The target was a Cro/C1-type HTH DNA-binding domain-containing protein from Bacillales.

Target sequence: MVIRIKLKEILSNKGISQKELKKMIDKKYYNGEDKFRTATISEIYNNQRKSINKNHLEMIYNTLELKSMDELIEVIEE

Starting nanobody, numbered sequentially along the chain: QVQLQESGGGLVQPGGSLRLSCAASGFTFSNYPMYWVRQAPEKGLEWVSTIFARTGLDYYKDSVKGRFTVSRDNAKNTLYLQMNSLKPEDAAQYYCAADNFSGASTFDYRGQGTQVTVSS

This is the structural model for those sequences.
């Protein structure tokens, strides 16, 4: 079993860039200040790390108002 | 049946204004983020603006920020885009869109669109 984050697909389907997602997160959580790291989004977007910060996933989920965590996370069997 | 119908497009001069409307039916409009997207000839679909349901926050592509304003009227199930200071590069077919209600974050539902033409 492998866990994969589907952020690339979500952003592609919405036509939203990583830069635009960062601005949305900054507006929602940081009063519009430039505080959420671009690298954090890129690492999640590309599944570059073995560990994932739960808080970062929650921020993305809530910012985009996703309806189910299954939109953001998939489990790959075998 | 989800239905979205855009209107309010037309021909304007550079610097002019238009207000687009999107009538929605077949879903609980007030519960869903709504999107404006556009497509110019021979180009892909481009995100323009989003207004979120739970927060009411509005977001814009950098090139339209300060010129375009998205709003929604949940009592009338209607989404709006006020477009000011229009430029030739804004000319496109404009669509309103909603997320997929079956769990995928996609623009599964859009109307037929409304044409915005900016003469130069």
């Amino acid at each position: 079993m492998v866990i994969r984050i589907k952020l690339k697909e979500i952003l592609s389907n919405k036509g939203i860039s990583q830069k635009e997602l960062k601005k949305m997160i900054d507006k929602k959580y940081y009063n519009g200040e430039d505080k959420f790291r671009t690298a954090t989004i890129s690492e999640i977007y590309n599944n570059q790390r073995k560990s994932i910060n739960k808080n970062h996933l929650e921020m993305i989920y809530n910012t985009l108002e996703l309806k189910s965590m299954d939109e953001l996370i998939e489990v790959i069997e075998e | 049946q989800v239905q979205l119908q855009e209107s309010g497009g037309g021909l304007v001069q550079p610097g002019g204004s238009l207000r687009l409307s999107c009538a929605a039916s077949g879903f609980t409009f007030s519960n869903y983020p709504m999107y404006w997207v556009r497509q110019a000839p021979e180009k892909g679909l481009e995100w323009v603006s989003t207004i979120f349901a739970r927060t009411g926050l509005d977001y814009y592509k950098d090139s339209v920020k300060g010129r375009f304003t998205v709003s929604r009227d949940n009592a009338k199930n209607t989404l709006y885009l006020q477009m000011n200071s229009l430029k030739p590069e804004d000319a496109a077919q404009y669509y309103c869109a909603a997320d997929n209600f079956s769990g995928a974050s996609t623009f599964d539902y859009r109307g037929q669109g409304t044409q915005v033409t900016v003469s130069s």

All structures and effects on binding were computed rather than measured.

In trial 1, Asn31Tyr+Gly103Tyr+Ser105His was predicted to diminish binding relative to the starting design. The backbone of Asn31 in CDR1 had hydrogen-bonded to target Lys67, while in CDR3 Gly103 had made no lasting contact and Ser105 had only grazed target Asn13. The variant could not be placed reliably on the target. The added bulk may have been hard to accommodate, but no single replacement could be blamed.

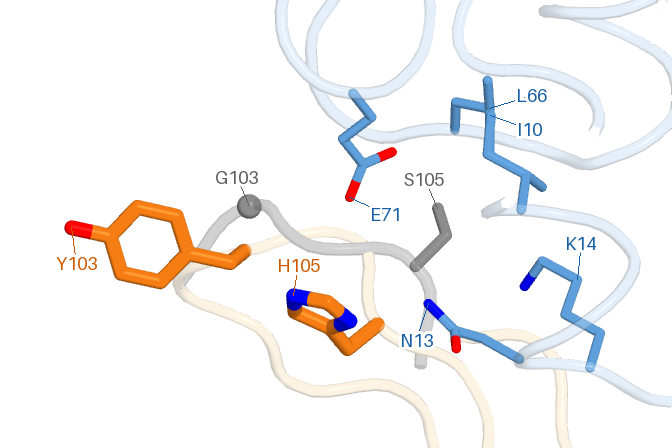
Ser105His and Gly103Tyr, overlaid on the earlier pose near target Asn13, Lys14 and Leu66, with old side chains in gray, new ones in orange and target residues in blue. Throughout, dashed lines are the polar contacts of just the one model drawn; the text goes by what most predictions agree on, which may be fewer bonds.

Trial 2 tested Phe52Tyr, and the predicted effect was negative. Phe52 in CDR2 had rested against target Met24, Thr63, Leu64 and Glu65, whereas the tyrosine variant had no well-defined binding mode. Tyrosine adds only a hydroxyl group, which suggested that this partly hydrophobic patch lacked either room or a hydrogen-bonding partner for it.

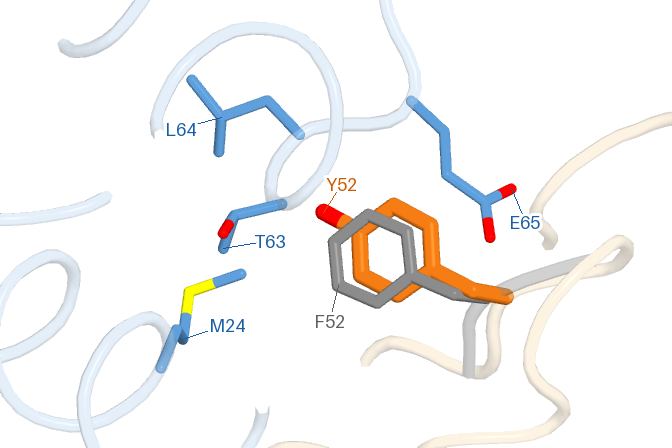
Phe52Tyr beside target Met24, Thr63, Leu64 and Glu65.

With Phe52Glu+Asp58Ile in trial 3, the modelled interface deteriorated severely. Asp58 in CDR2 had held target Lys27 through a backbone hydrogen bond and a salt bridge, the latter impossible for isoleucine. Glu52 would have brought a negative charge against target Leu64 and Glu65. Both were plausible costs, although the variant's own contacts remained uncertain.

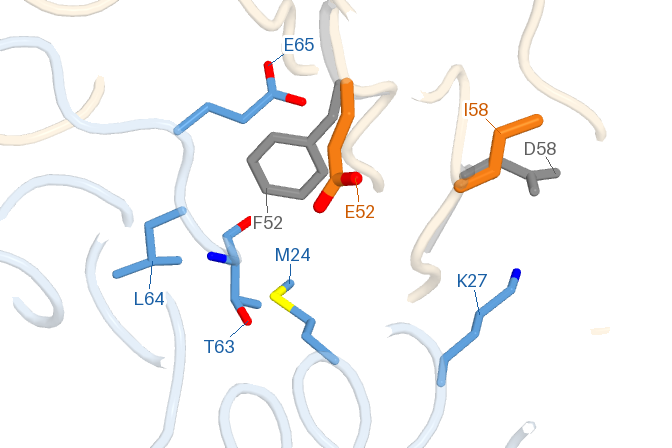
Phe52Glu+Asp58Ile, superimposed on the earlier pose with target Met24, Lys27, Leu64 and Glu65.

Phe52Met, in trial 4, was predicted to boost binding. Met52 kept the contacts with target Leu64 and Glu65 but gave up those with Met24 and Thr63. The binder also lost the packing of Trp47 against target Met24, the hydrogen bond from Tyr59 to that residue's backbone, and the contact of Phe107 with target Lys14. These losses did not explain the gain; a flexible, nonpolar side chain may simply have fitted better than a rigid ring. This variant became the best design so far.

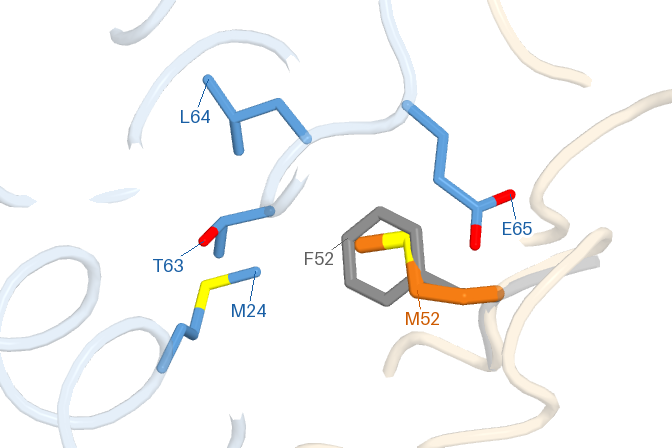
Phe52Met with target Met24, Thr63, Leu64 and Glu65.

Trial 5 added Thr55Asp+Asp99Tyr, and the modelled interface improved. In CDR2, Asp55 kept the backbone hydrogen bond to target Glu65 and exchanged threonine's side-chain bond for a salt bridge with target Lys28, at the price of lying near the like charge of Glu65. In CDR3, Tyr99 lay against target Asn13 and Lys14 in place of a salt bridge to that lysine. Binder Pro33 and Trp47 gained contacts with target Glu65 and Gly15, respectively, while binder Thr106 lost a backbone bond to target Asn13 and binder Phe107 left target Gly15. Both replacements were carried forward.

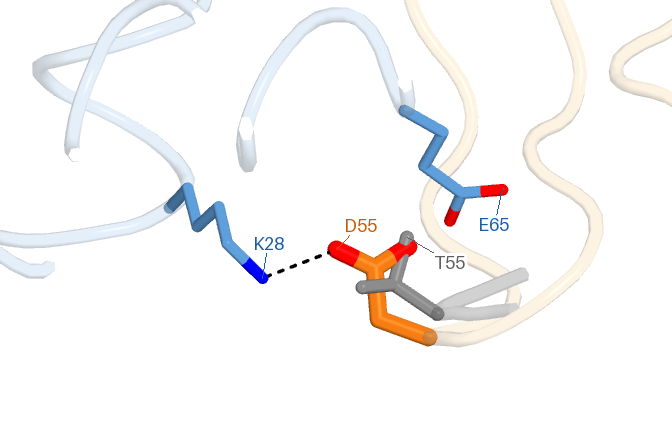
Thr55Asp with target Lys28 and Glu65.

For Asp55Ser+Leu57Phe+Tyr99Asp in trial 6, the predicted effect was strongly negative. No dependable arrangement of the complex emerged. Serine could not maintain the salt bridge to target Lys28, and phenylalanine enlarged the CDR2 side chain that had leaned on the same lysine. Disturbing both contacts may have compounded the removal of the Tyr99 ring from target Asn13 and Lys14.

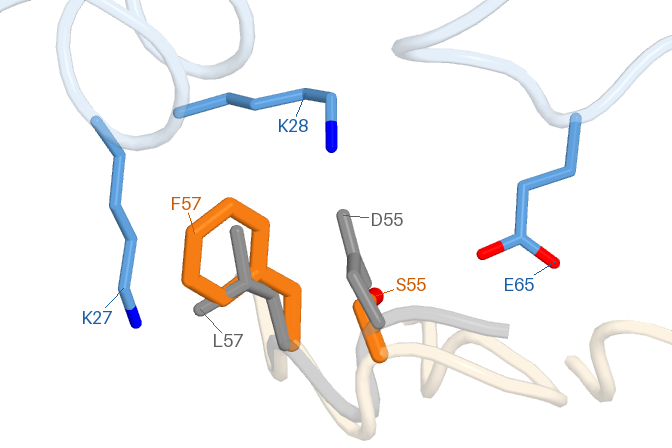
Asp55Ser and Leu57Phe, laid onto the earlier pose beside target Lys27, Lys28 and Glu65.

Trial 7 made Tyr99Asp alone, which was predicted to diminish binding. Asp99 recovered its salt bridge with target Lys14, and the binder gained further contacts from Asp62 to target Lys19, Ser105 to target Asn13 and Phe107 to target Gly15. In this background, a ring covering target Asn13 and Lys14 was apparently worth more than the charge pair, perhaps because exposed salt bridges compete with water.

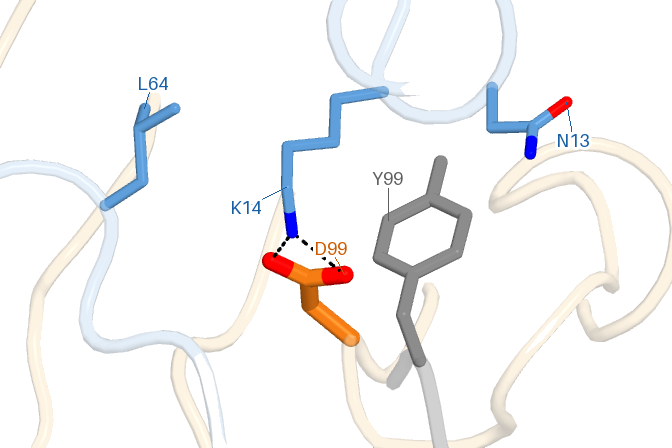
Tyr99Asp near target Asn13, Lys14 and Leu64.

In trial 8, Asn31Tyr+Tyr35Met+Tyr99Asp had a positive predicted effect. Tyr31 preserved the backbone bond to target Lys67. Met35 in CDR1 stayed against target Lys14 without tyrosine's hydrogen bond, and Asp99 both lay along that lysine and paired with its charge. Binder Asn100 gained hydrogen bonds to target Lys14 and the backbone of target Leu64 and Glu65, while binder Pro33 drew back from Glu65.

Because Tyr99Asp alone had been unfavorable, the gain depended on one or both CDR1 replacements. Possibly the slimmer Met35 let Asp99 and Asn100 settle around the target lysine. The variant, with all three replacements, became the best design so far.

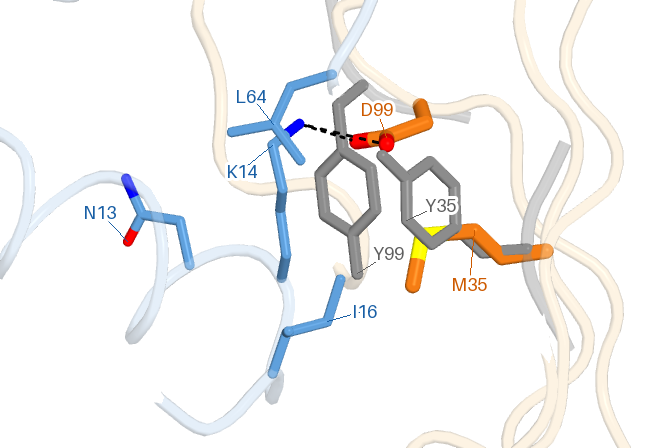
Tyr99Asp and Tyr35Met with target Asn13, Lys14, Ile16 and Leu64.

Arg54Lys+Leu57Gln followed in trial 9, and the modelled interface deteriorated sharply. Arg54 in CDR2 had lain against target Glu65 and bonded to it through the backbone, and Leu57 had contacted target Lys28. The variant's position on the target was uncertain. Since lysine preserved the charge, the loss may have reflected the shape of arginine, the nonpolar surface of leucine, or both.

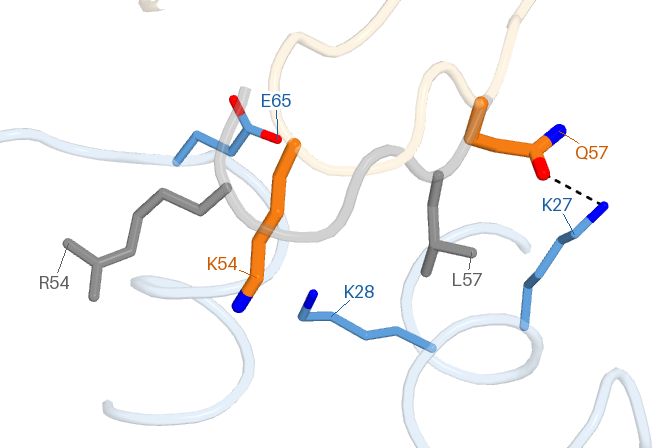
Arg54Lys+Leu57Gln beside target Lys27, Lys28 and Glu65.

Trial 10 introduced Met52Arg+Asp55Ser, a pair predicted to diminish binding greatly. The new contacts could not be assigned with confidence. Arginine would have put a charge where methionine had met target Leu64 and Glu65, and serine removed the acidic partner of target Lys28. Any attraction between Arg52 and target Glu65 was apparently too weak to compensate.

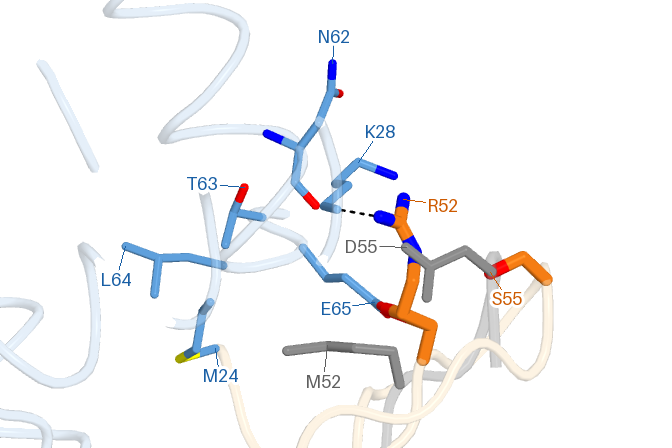
Met52Arg+Asp55Ser with target Met24, Lys28, Leu64 and Glu65.

The predicted effect of Met52Arg+Asp55Lys in trial 11 was also strongly negative. Again no reliable complex was obtained. Besides the loss of the Met52 contacts, the charge reversal at binder position 55 probably turned attraction to target Lys28 into repulsion. Neither this trial nor the previous one separated the two positions.

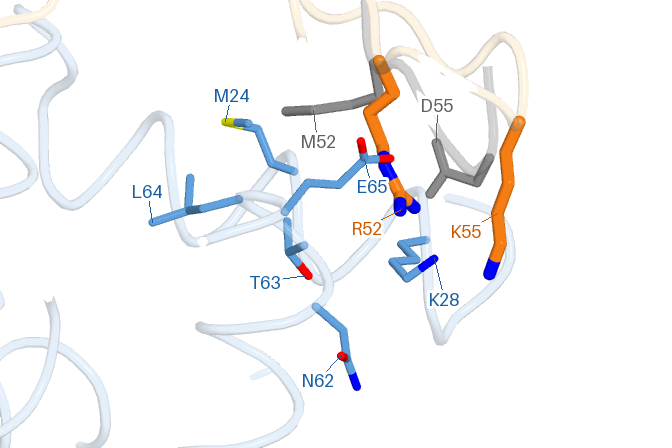
Met52Arg+Asp55Lys, overlaid on the earlier pose with target Met24, Lys28, Leu64 and Glu65.

When Leu57Ile+Asp99Thr+Phe107Leu was tested in trial 12, the modelled interface deteriorated substantially. Ile57 touched target Lys27 as well as Lys28, but Thr99 offered target Lys14 only a hydrogen bond, and Leu107 in CDR3 lost phenylalanine's contacts with target Lys14 and Gly15. Binder Met35 also left that lysine, binder Lys61 lost its salt bridge to target Glu20, and binder Asn100 parted from target Leu66. New hydrogen bonds from Arg54 and Thr106 to the target backbone did not compensate. The uncovering of target Lys14 was a likely cause.

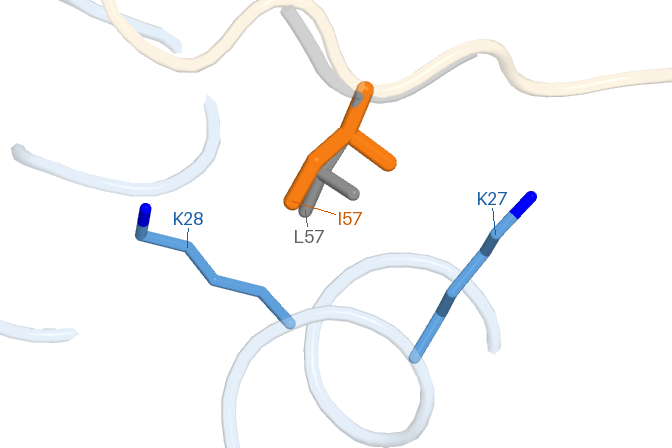
Leu57Ile next to target Lys27 and Lys28.

In trial 13, Pro33Arg+Asp58Ile+Asn100Asp was predicted to diminish binding severely. Where Pro33 in CDR1 had only brushed target Leu64 and Glu65, Arg33 hydrogen-bonded to their backbone, taking over a role of binder Asn100. Asp100 paired with target Lys67 but lost the bond to target Lys14 and approached the like charge of target Glu71. Ile58 kept only the backbone bond to target Lys27. Binder Tyr31 and Tyr32 also disengaged from target Lys67, and binder Met35 from target Lys14, so the new polar contacts seemed to be worth less than those lost.

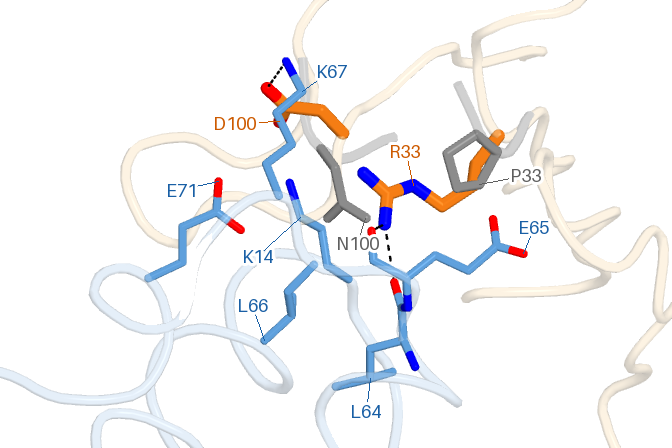
Asn100Asp and Pro33Arg with target Lys14, Leu64, Glu65, Lys67 and Glu71.

Pro33Tyr+Asp55Gly, in trial 14, had a large negative predicted effect. The variant found no clear position on the target. Glycine removed the salt bridge to target Lys28 and may have loosened CDR2, while tyrosine may have been too bulky for the space proline had occupied beside target Leu64 and Glu65.

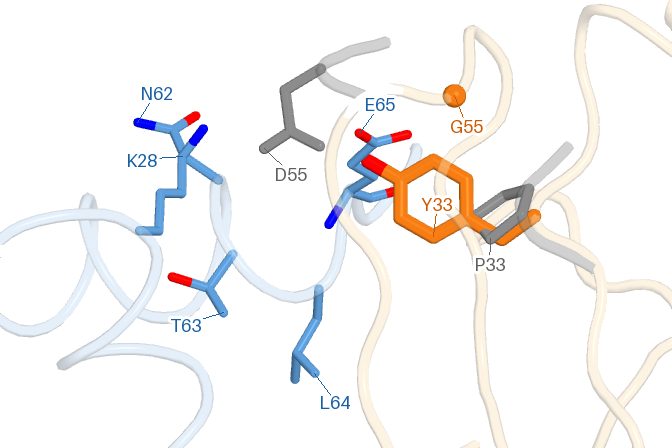
Pro33Tyr+Asp55Gly, superimposed on the earlier pose near target Lys28, Leu64 and Glu65.

Trial 15 made the single replacement Ala53Arg, and the modelled interface deteriorated greatly. Ala53 in CDR2 had bonded to target Glu65 through its backbone, and the variant's binding mode was unresolved. A long, positive side chain may have crowded this close approach or been repelled by target Lys67.

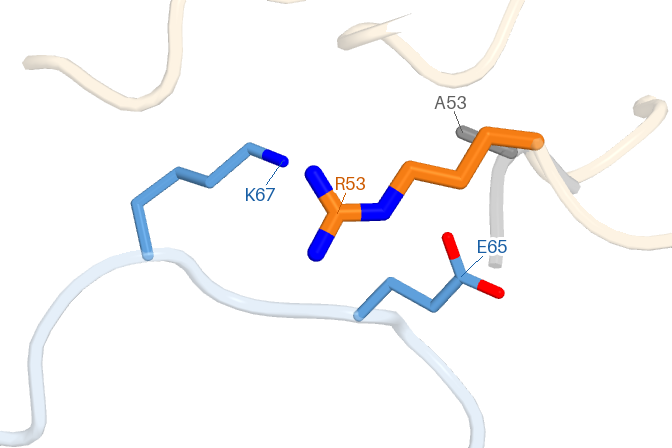
Ala53Arg, laid onto the earlier pose with target Glu65 and Lys67.

In trial 16, Arg54Gln+Asp55Asn+Tyr59Ile was predicted to diminish binding sharply. The replacements shortened the side chain lying against target Glu65, neutralized the partner of target Lys28, and removed a CDR2 ring that had spanned target Met24 and Lys27. Without a trustworthy model of the complex or single replacements for comparison, their contributions could not be separated.

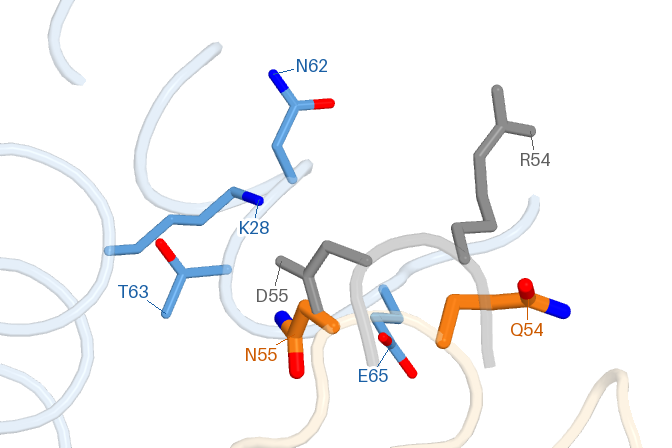
Asp55Asn and Arg54Gln with target Lys28, Asn62, Thr63 and Glu65.

The best design overall came from trial 8. It differed from the start by Asn31Tyr+Tyr35Met+Phe52Met+Thr55Asp, which together were predicted to boost binding greatly, and its interface was modelled with confidence.

Final sequence: QVQLQESGGGLVQPGGSLRLSCAASGFTFSYYPMMWVRQAPEKGLEWVSTIMARDGLDYYKDSVKGRFTVSRDNAKNTLYLQMNSLKPEDAAQYYCAADNFSGASTFDYRGQGTQVTVSS

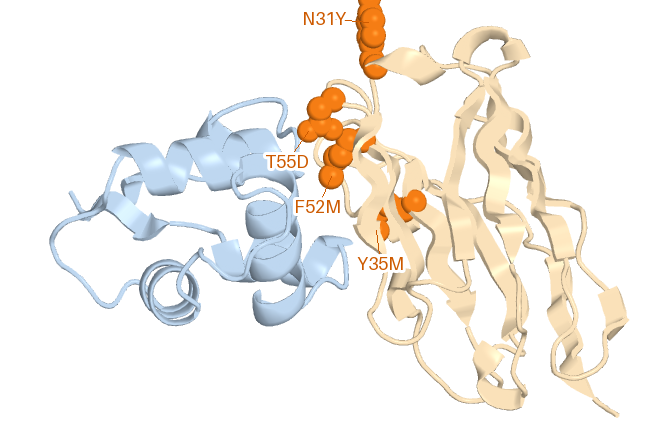
The whole final complex, with the target in pale blue, the binder in pale orange and the side chains that differ from the start as orange spheres.

Overall, the predictions favored a binder that met the target's lysines with both acidic groups and nonpolar surface. Binder Asp55 and Leu57 engaged target Lys28 in this way, as binder Asp58 and Tyr59 did target Lys27. Target Lys14 was surrounded by binder Met35, Asp99, Asn100 and Phe107, although tyrosine had been preferred at position 99 before the CDR1 replacements. In the binder framework, Lys61 and Asp62 paired with target Glu20 and Lys23, and Trp47 covered target Ile16 and Glu20.

Along target Leu64 to Lys67, the favored binder had a flexible, nonpolar methionine at position 52, a small alanine at 53, an aromatic contact from Tyr32, and backbone hydrogen bonds from positions 31 and 53 to 55. The predictions argued most directly against aromatic rings at binder position 52 and arginine at 53. On the evidence of combined replacements only, they also disfavored a charge at 52, bulky residues at 33, removal of the acids at 55 and 58, and thinner packing around target Lys14.